Editing a nanobody against an archaeal peptidase A2 domain protein

The target was a peptidase A2 domain-containing protein from an unclassified Candidatus Bathyarchaeota.

Target sequence (possibly a single domain): MIVKAEVTLKGLRGSEKCRALVDTGAIMTVVDRSLAEAIGVTYTSRKRSLTSATGHKLVGEIAIVRELTVEDEVLDYEKVLVVEFDGEVKKALRKLDVNDSIILGVTSVELASFLPDTTTGKLRKIEAFLF

Starting nanobody, numbered sequentially along the chain: QVQLQESGGGLVQAGGSLRLSCAASGRIDSLFGMGWFRQAPGKEREFVATVFLATGSTVYADFVKGRFTLSRDNAKNMVYLQMNSLKPEDTAVYYCGATRTFFNIKRVGSMNYWGQGTQVTVSS

The two are predicted to dock like this:
């Protein structure tokens, strides 16, 4: 099953609560520029590229979200990649019944102490190793 | 776990056609992308054509130039590659690949599952 999670992004100007696609092929959480601007993020002026689902190269800017909540776990000062999602990416996300402006990446999921569970389509909380 | 099984390869003269089939089984409901890659002797495996399963959108390598068509049968969990106007340089082992990643469905490195491959030989 496709894995989905409830997230809340809180920035300098606002917040957004939504259901996000979890993508283990994305290291960083990826946020559409319009959403990033709406909540207010802090840009680092560092850039990174990725290839979209339709094969187009996207160039994004690394930014910091003041607070990213993954399910019930809060992450402060979370690094994200801000890109302009094209219409094909947004259409694909809407067909998956998720928000069309965010894709939750592996580092955010693991920092929040979750693993994706493709059997249930949900995040599963993990126990930390004591040693 | 996903298993992929290719079929349909063979020997064909230049200008001819072949249809490759890939059957997918197992936990296929977690896949975002599926399609075809090829590897000629002494070369790296390269992208040929993939479909983004959420939308049905297909992408093709530039060298295909309209000669190949990727299609699928969702009821049978099958992906097909119709190869027309085949050239000797199309000679390769063709692999079905599948990925659980939303991005980069054209990349060899993004594939989580591979079939065993089917040989396509195009004689001049």
């Amino acid at each position: 099953m496709i894995v989905k999670a409830e997230v809340t992004l809180k920035g300098l100007r606002g917040s957004e609560k939504c259901r996000a696609l979890v993508d283990t092929g994305a290291i960083m959480t990826v946020v559409d520029r319009s959403l990033a601007e709406a909540i207010g993020v802090t840009y680092t002026s560092r850039k990174r590229s990725l290839t979209s689902a339709t094969g187009h190269k996207l160039v994004g800017e690394i930014a910091i979200v003041r607070e990213l909540t993954v399910e019930d776990e809060v992450l402060d000062y979370e690094k994200v990649l801000v890109v302009e999602f094209d219409g094909e990416v947004k259409k694909a996300l809407r067909k998956l019944d998720v928000n069309d402006s965010i894709i939750l990446g592996v580092t955010s999921v693991e920092l929040a102490s979750f693993l994706p569970d493709t059997t249930t389509g949900k995040l599963r909380k993990i126990e930390a190793f004591l040693f | 776990q996903v298993q992929l099984q290719e079929s349909g390869g063979g020997l064909v003269q230049a200008g001819g056609s072949l249809r490759l089939s890939c059957a997918a089984s197992g936990r296929i409901d977690s896949l975002f992308g599926m399609g075809w890659f090829r590897q000629a002797p002494g070369k790296e495996r390269e992208f040929v054509a993939t479909v983004f399963l959420a939308t049905g959108s297909t992408v093709y390598a530039d060298f295909v130039k309209g000669r190949f068509t990727l299609s699928r049968d969702n009821a049978k969990n099958m992906v097909y590659l119709q190869m027309n106007s085949l050239k000797p340089e199309d000679t390769a082992v063709y692999y079905c690949g599948a990925t659980r990643t939303f991005f980069n469905i054209k990349r060899v490195g993004s594939m989580n599952y591979w079939g065993q491959g089917t040989q396509v030989t195009v004689s001049s």

All structures and binding effects here are computed predictions that experiments would have to confirm.

Design 1. T55V/S57D/T101N was strongly favored by the calculation and became the parent. In CDR2, Thr55 had rested on target Ala92, while the more hydrophobic Val55 also reached Lys95 and Leu96 on that helix. Ser57 had grazed target Glu88, whereas Asp57 formed a salt bridge with target Lys95. In CDR3, Asn101 kept threonine's contact with target Gly25 and added a hydrogen bond to its backbone. The pose shifted, costing binder Arg27 and Asp29 their hydrogen bonds to the target. No single edit could be credited.

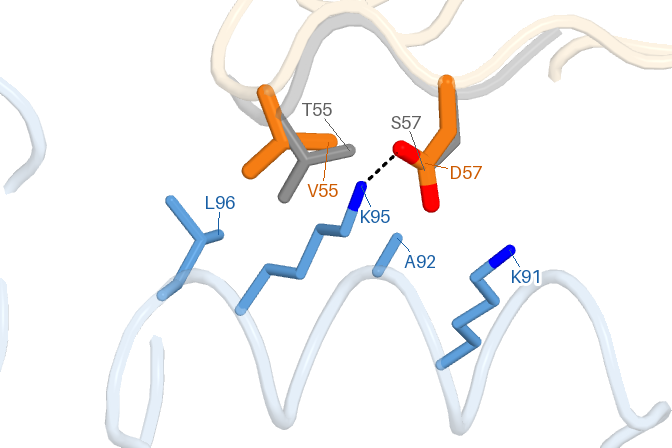
T55V/S57D near target Ala92, Lys95 and Leu96, with the old binder laid onto the new pose, old side chains gray, new ones orange and target residues blue. Only one of the repeated predictions is pictured each time, with dashes for its possible hydrogen bonds; the discussion ignores those that don't recur across predictions.

Design 2. With S110T/N112Y, predicted affinity fell. CDR3 position 110 had no lasting target contact before or after. Tyr112, unlike the asparagine, hydrogen-bonded to the backbone of target Gly25, but binder Asn101 lost its hold there. The two side chains may have competed for one site.

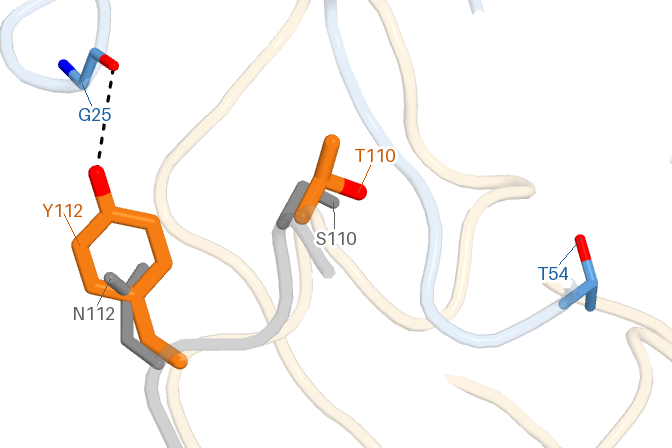
S110T/N112Y with target Gly25 and Thr54.

Design 3. R100N/F103G was predicted to be very harmful. CDR3 residue 100 kept its backbone hydrogen bond to target Gly25. Binder Phe103 had nestled against target Val83, Phe85, Val89 and Ile103, a hydrophobic cluster that glycine hardly reached. Removing the ring was the likelier cause.

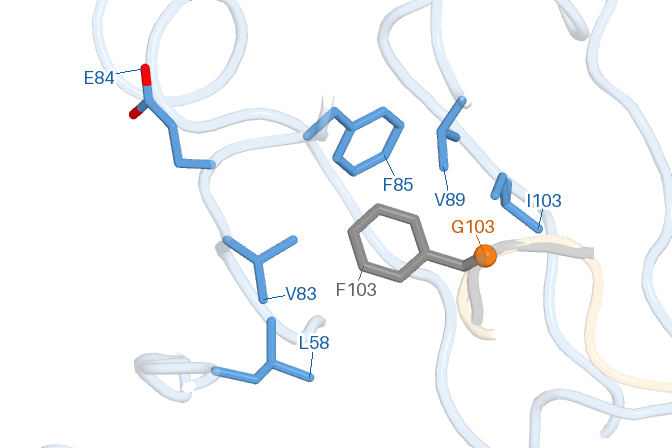
F103G with target Val83, Phe85, Val89 and Ile103.

Design 4. The calculation strongly disfavored R100W/N112Y. In the parent, Arg100 bonded to target Gly25 through its backbone, and Asn112 made no steady contact. The variant could not be placed reliably, so its contacts offered no explanation.

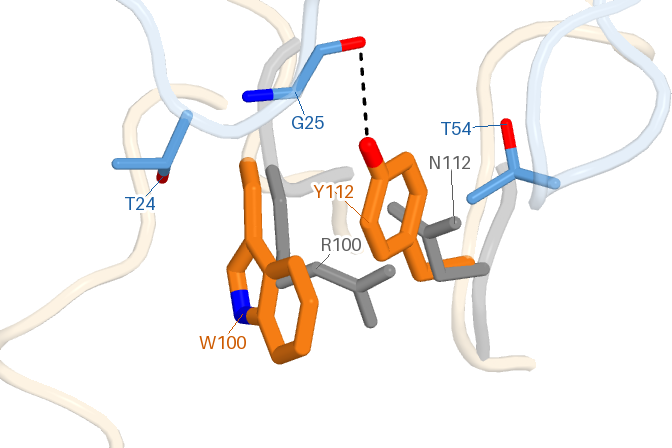
R100W/N112Y with target Thr24, Gly25 and Thr54.

Design 5. F52R/F103L/S110L lowered predicted affinity. CDR2 Phe52 had lain against target Glu88, Val89 and Ala92; arginine formed a salt bridge with Glu88 but left Val89. Binder Leu103 fell short of target Val83, and Leu110 only brushed target Leu50. Binder Val55, Val59 and Asn101 also lost contacts. The new charge pair apparently could not repay the lost packing.

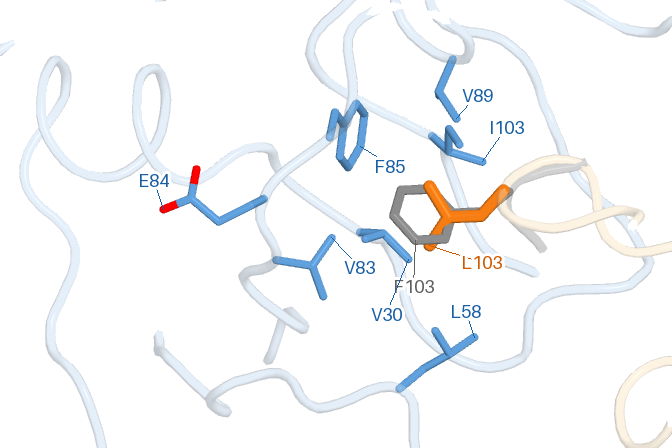
F103L with target Val83, Phe85, Val89 and Ile103.

Design 6. F52Y/N101S/S110A was predicted to be harmful. Binder Tyr52 kept target Ala92 but lost Glu88 and Val89. The shorter Ser101 still touched target Gly25, without asparagine's hydrogen bond, and position 110 remained unengaged. Either loss could have mattered.

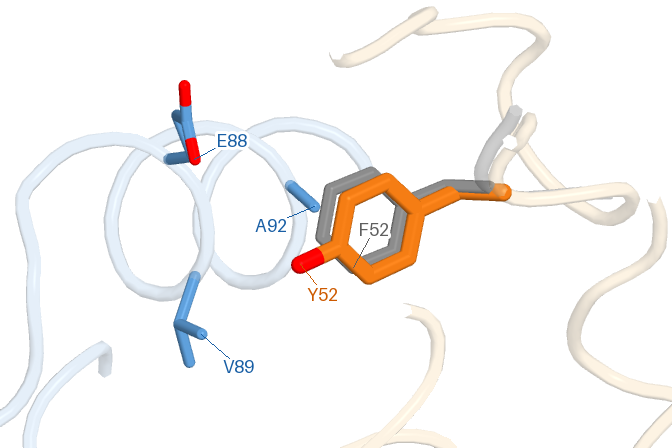
F52Y with target Glu88, Val89 and Ala92.

Design 7. F52Y/T58A/R107S was disfavored by the calculation. Binder positions 58 and 107 had no stable contacts in either form, while Tyr52 again touched only target Ala92. The repeat suggested that a polar hydroxyl fitted poorly against this helix, although tyrosine was never tested alone.

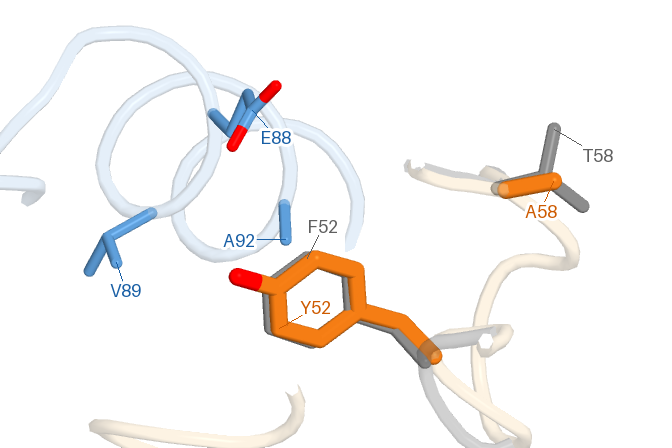
F52Y/T58A with target Glu88, Val89 and Ala92.

Design 8. Predicted affinity fell sharply with V55S/F102L. The parent's CDR3 Phe102 sat among target Leu21, Ala92, Leu93 and Leu96, and its Val55 covered the same helix. No dependable pose emerged for the variant. A smaller side chain at 102 and a polar one at 55 may have undermined this shared hydrophobic patch.

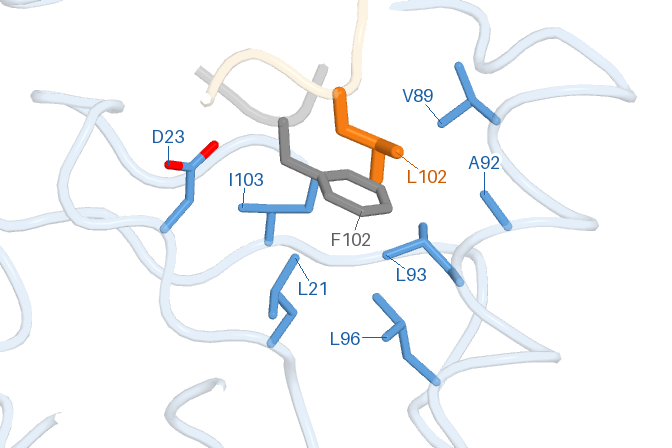
F102L with target Leu21, Ala92, Leu93 and Leu96.

Design 9. F32Y/R100I/V108L was predicted to be harmful. In CDR1, Tyr32 kept target Ile2 and Asp23 but traded Leu21 for a hydrogen bond to the Val22 backbone. Binder Ile100 added packing on target Gly25, Leu108 reached target Ala53, and binder Phe102 and Phe103 gained contacts too. With so much gained, the contacts did not readily explain the result.

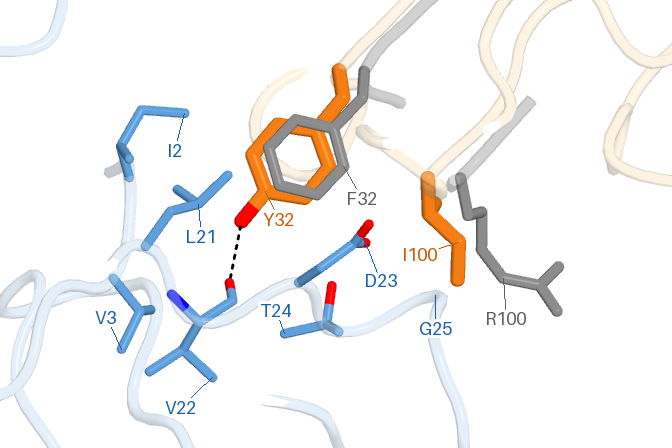
F32Y/R100I with target Ile2, Leu21, Val22, Asp23 and Gly25.

Design 10. F32L/F52M/N101T was strongly disfavored by the calculation. Binder Leu32 exchanged target Leu21 and Asp23 for Leu96, Met52 left the helix for target Ala53, and Thr101 lacked the hydrogen bond to target Gly25. The pose shifted, and binder Lys106 lost its salt bridge with target Glu88. The aromatic rings may have helped hold the parent's orientation.

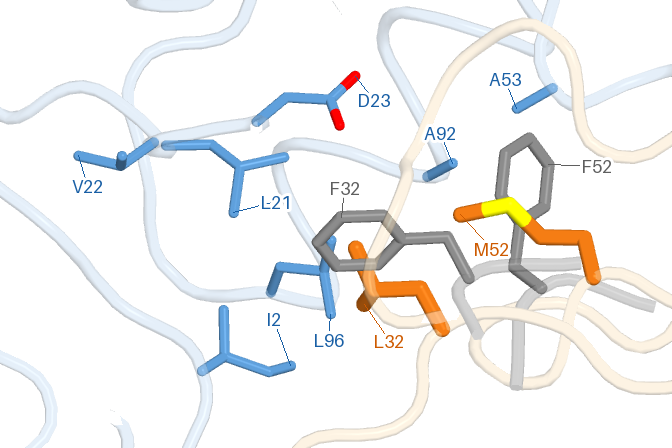
F32L/F52M with target Ile2, Leu21, Asp23, Ala53, Ala92 and Leu96.

Design 11. F52W/N104L was predicted to be helpful and replaced design 1 as the parent. Binder Trp52 met target Glu88, Val89 and Ala92, just as phenylalanine had, and CDR3 position 104 had no steady contact either way. The broader indole may have covered the helix more fully, but the unchanged partners left both the reason and each edit's share uncertain.

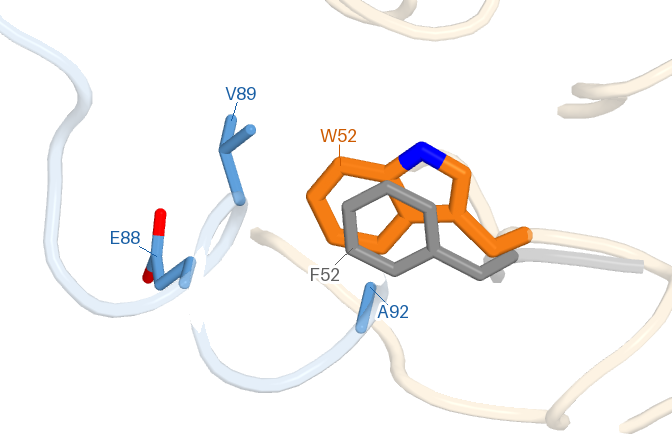
F52W with target Glu88, Val89 and Ala92.

Design 12. With K106A/R107S, predicted affinity rose, and this design became the parent. CDR3 Lys106 had formed salt bridges with target Asp86 and Glu88, whereas Ala106 settled against target Ala53. Ser107 kept arginine's contact with target Thr51. Binder Trp52 also reached target Ala53, and framework Phe47 met target Thr54 and Gly55. Shorter side chains perhaps let this stretch fit more closely, outweighing the lost charge pairs.

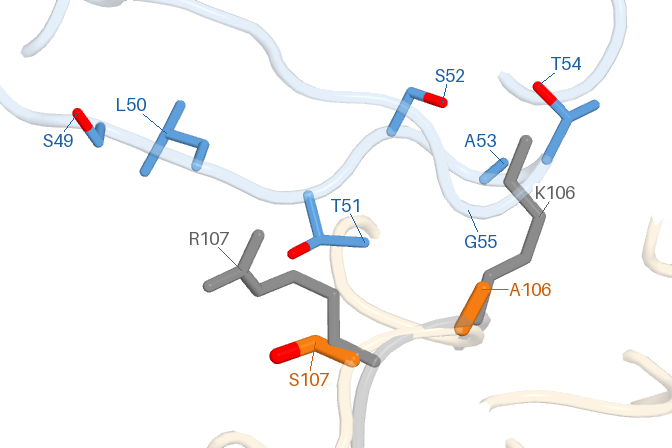
K106A/R107S with target Thr51, Ala53, Thr54 and Gly55.

Design 13. W52V/V59T/R100F sent predicted affinity far down. The parent's Trp52 and Val59 both touched target Ala53 and Glu88, while its Arg100 only skimmed target Asp23 and Gly25. The variant's placement was uncertain, so loss of the large ring at 52 was only a plausible cause.

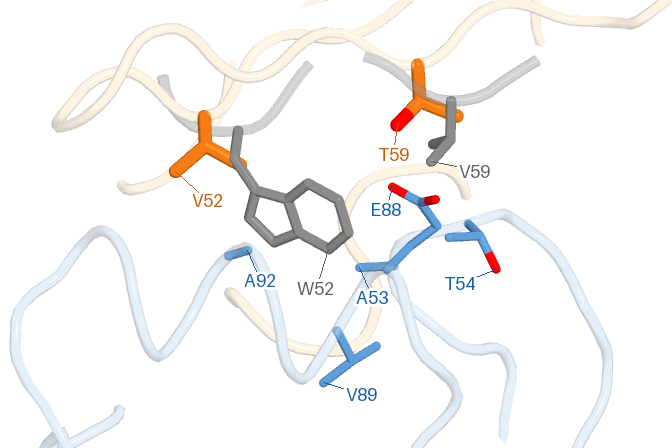
W52V/V59T with target Ala53, Glu88, Val89 and Ala92.

Design 14. V59W/L104F/S107D was predicted to be very harmful. Binder Trp59 kept target Glu88 but swapped Ala53 for Thr54. Phe104 lay along target Leu50, Thr51 and Ser52, a strand leucine had scarcely reached, and Asp107 added hydrogen bonding to target Thr51. Meanwhile, binder Phe47 and Asp57 lost packing on target Thr54 and Lys95, respectively, and framework Asp62 lost its bond to target His56. The extra bulk may have disturbed the wider fit.

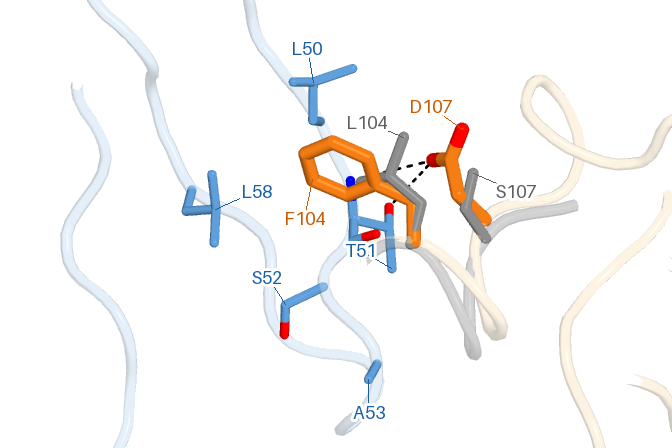
L104F/S107D with target Leu50, Thr51 and Ser52.

Design 15. D29N/V59M was predicted to be harmless, with no clear gain, and the parent stayed. CDR1 position 29 had no lasting contact in either form. Binder Met59 kept valine's partners and added target Thr54, which binder Phe47 gave up, possibly an even exchange.

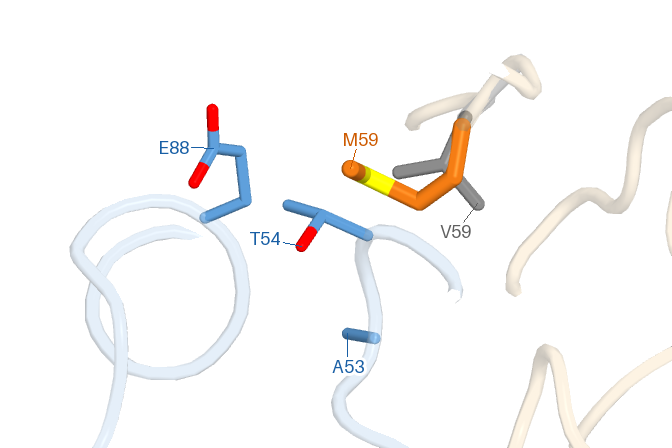
V59M with target Ala53, Thr54 and Glu88.

Design 16. R100N/F102H was strongly disfavored by the calculation. The parent's Arg100 made only glancing contact, but its Phe102 sat among target Leu21, Ala92, Leu93 and Leu96. The variant gave no trustworthy pose. Polar histidine probably suited that patch poorly, although R100N, shared with design 3, may have contributed.

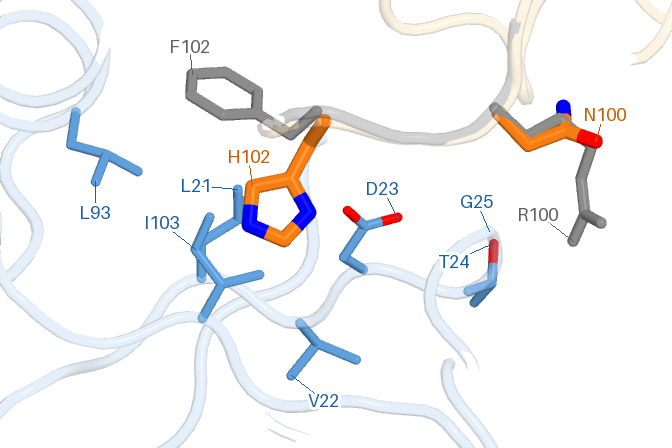
R100N/F102H, laid onto the earlier design's pose, with target Leu21, Asp23, Gly25 and Leu93.

Design 12 was the best overall, carrying F52W/T55V/S57D/T101N/N104L/K106A/R107S. The calculation strongly favored it over the start and modelled its interface confidently.

Final sequence: QVQLQESGGGLVQAGGSLRLSCAASGRIDSLFGMGWFRQAPGKEREFVATVWLAVGDTVYADFVKGRFTLSRDNAKNMVYLQMNSLKPEDTAVYYCGATRNFFLIASVGSMNYWGQGTQVTVSS

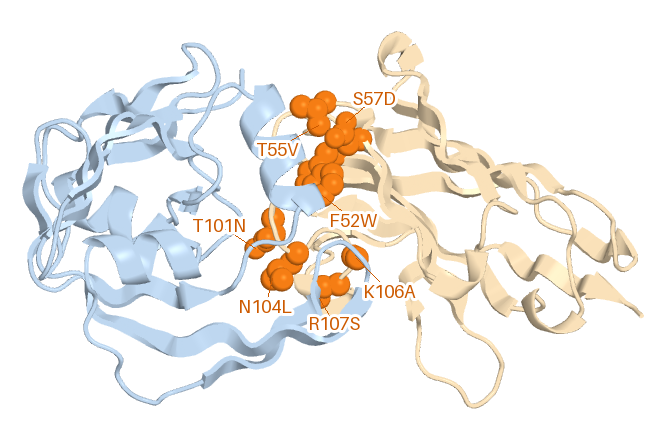
The final complex, with the target pale blue, the binder pale orange and side chains that differ from the start as orange spheres.

For this target, the predictions favored a binder with an aromatic core: Phe102 against target Leu21, Leu93 and Leu96; Phe103 in the cluster around target Phe85; Phe32 on target Ile2 and Leu21; and Trp52 between target Ala53 and the helix. Around it they favored hydrophobic Val55, acidic Asp57 facing target Lys95, Asn101 bonding to the target Gly25 backbone, and small residues at 106 and 107. Because edits came in groups, these preferences remain inferences. The predictions disfavored designs that shrank the core rings or made them more polar, and those that added bulk or hydrogen bonds at positions such as 104 and 112 at the expense of existing contacts.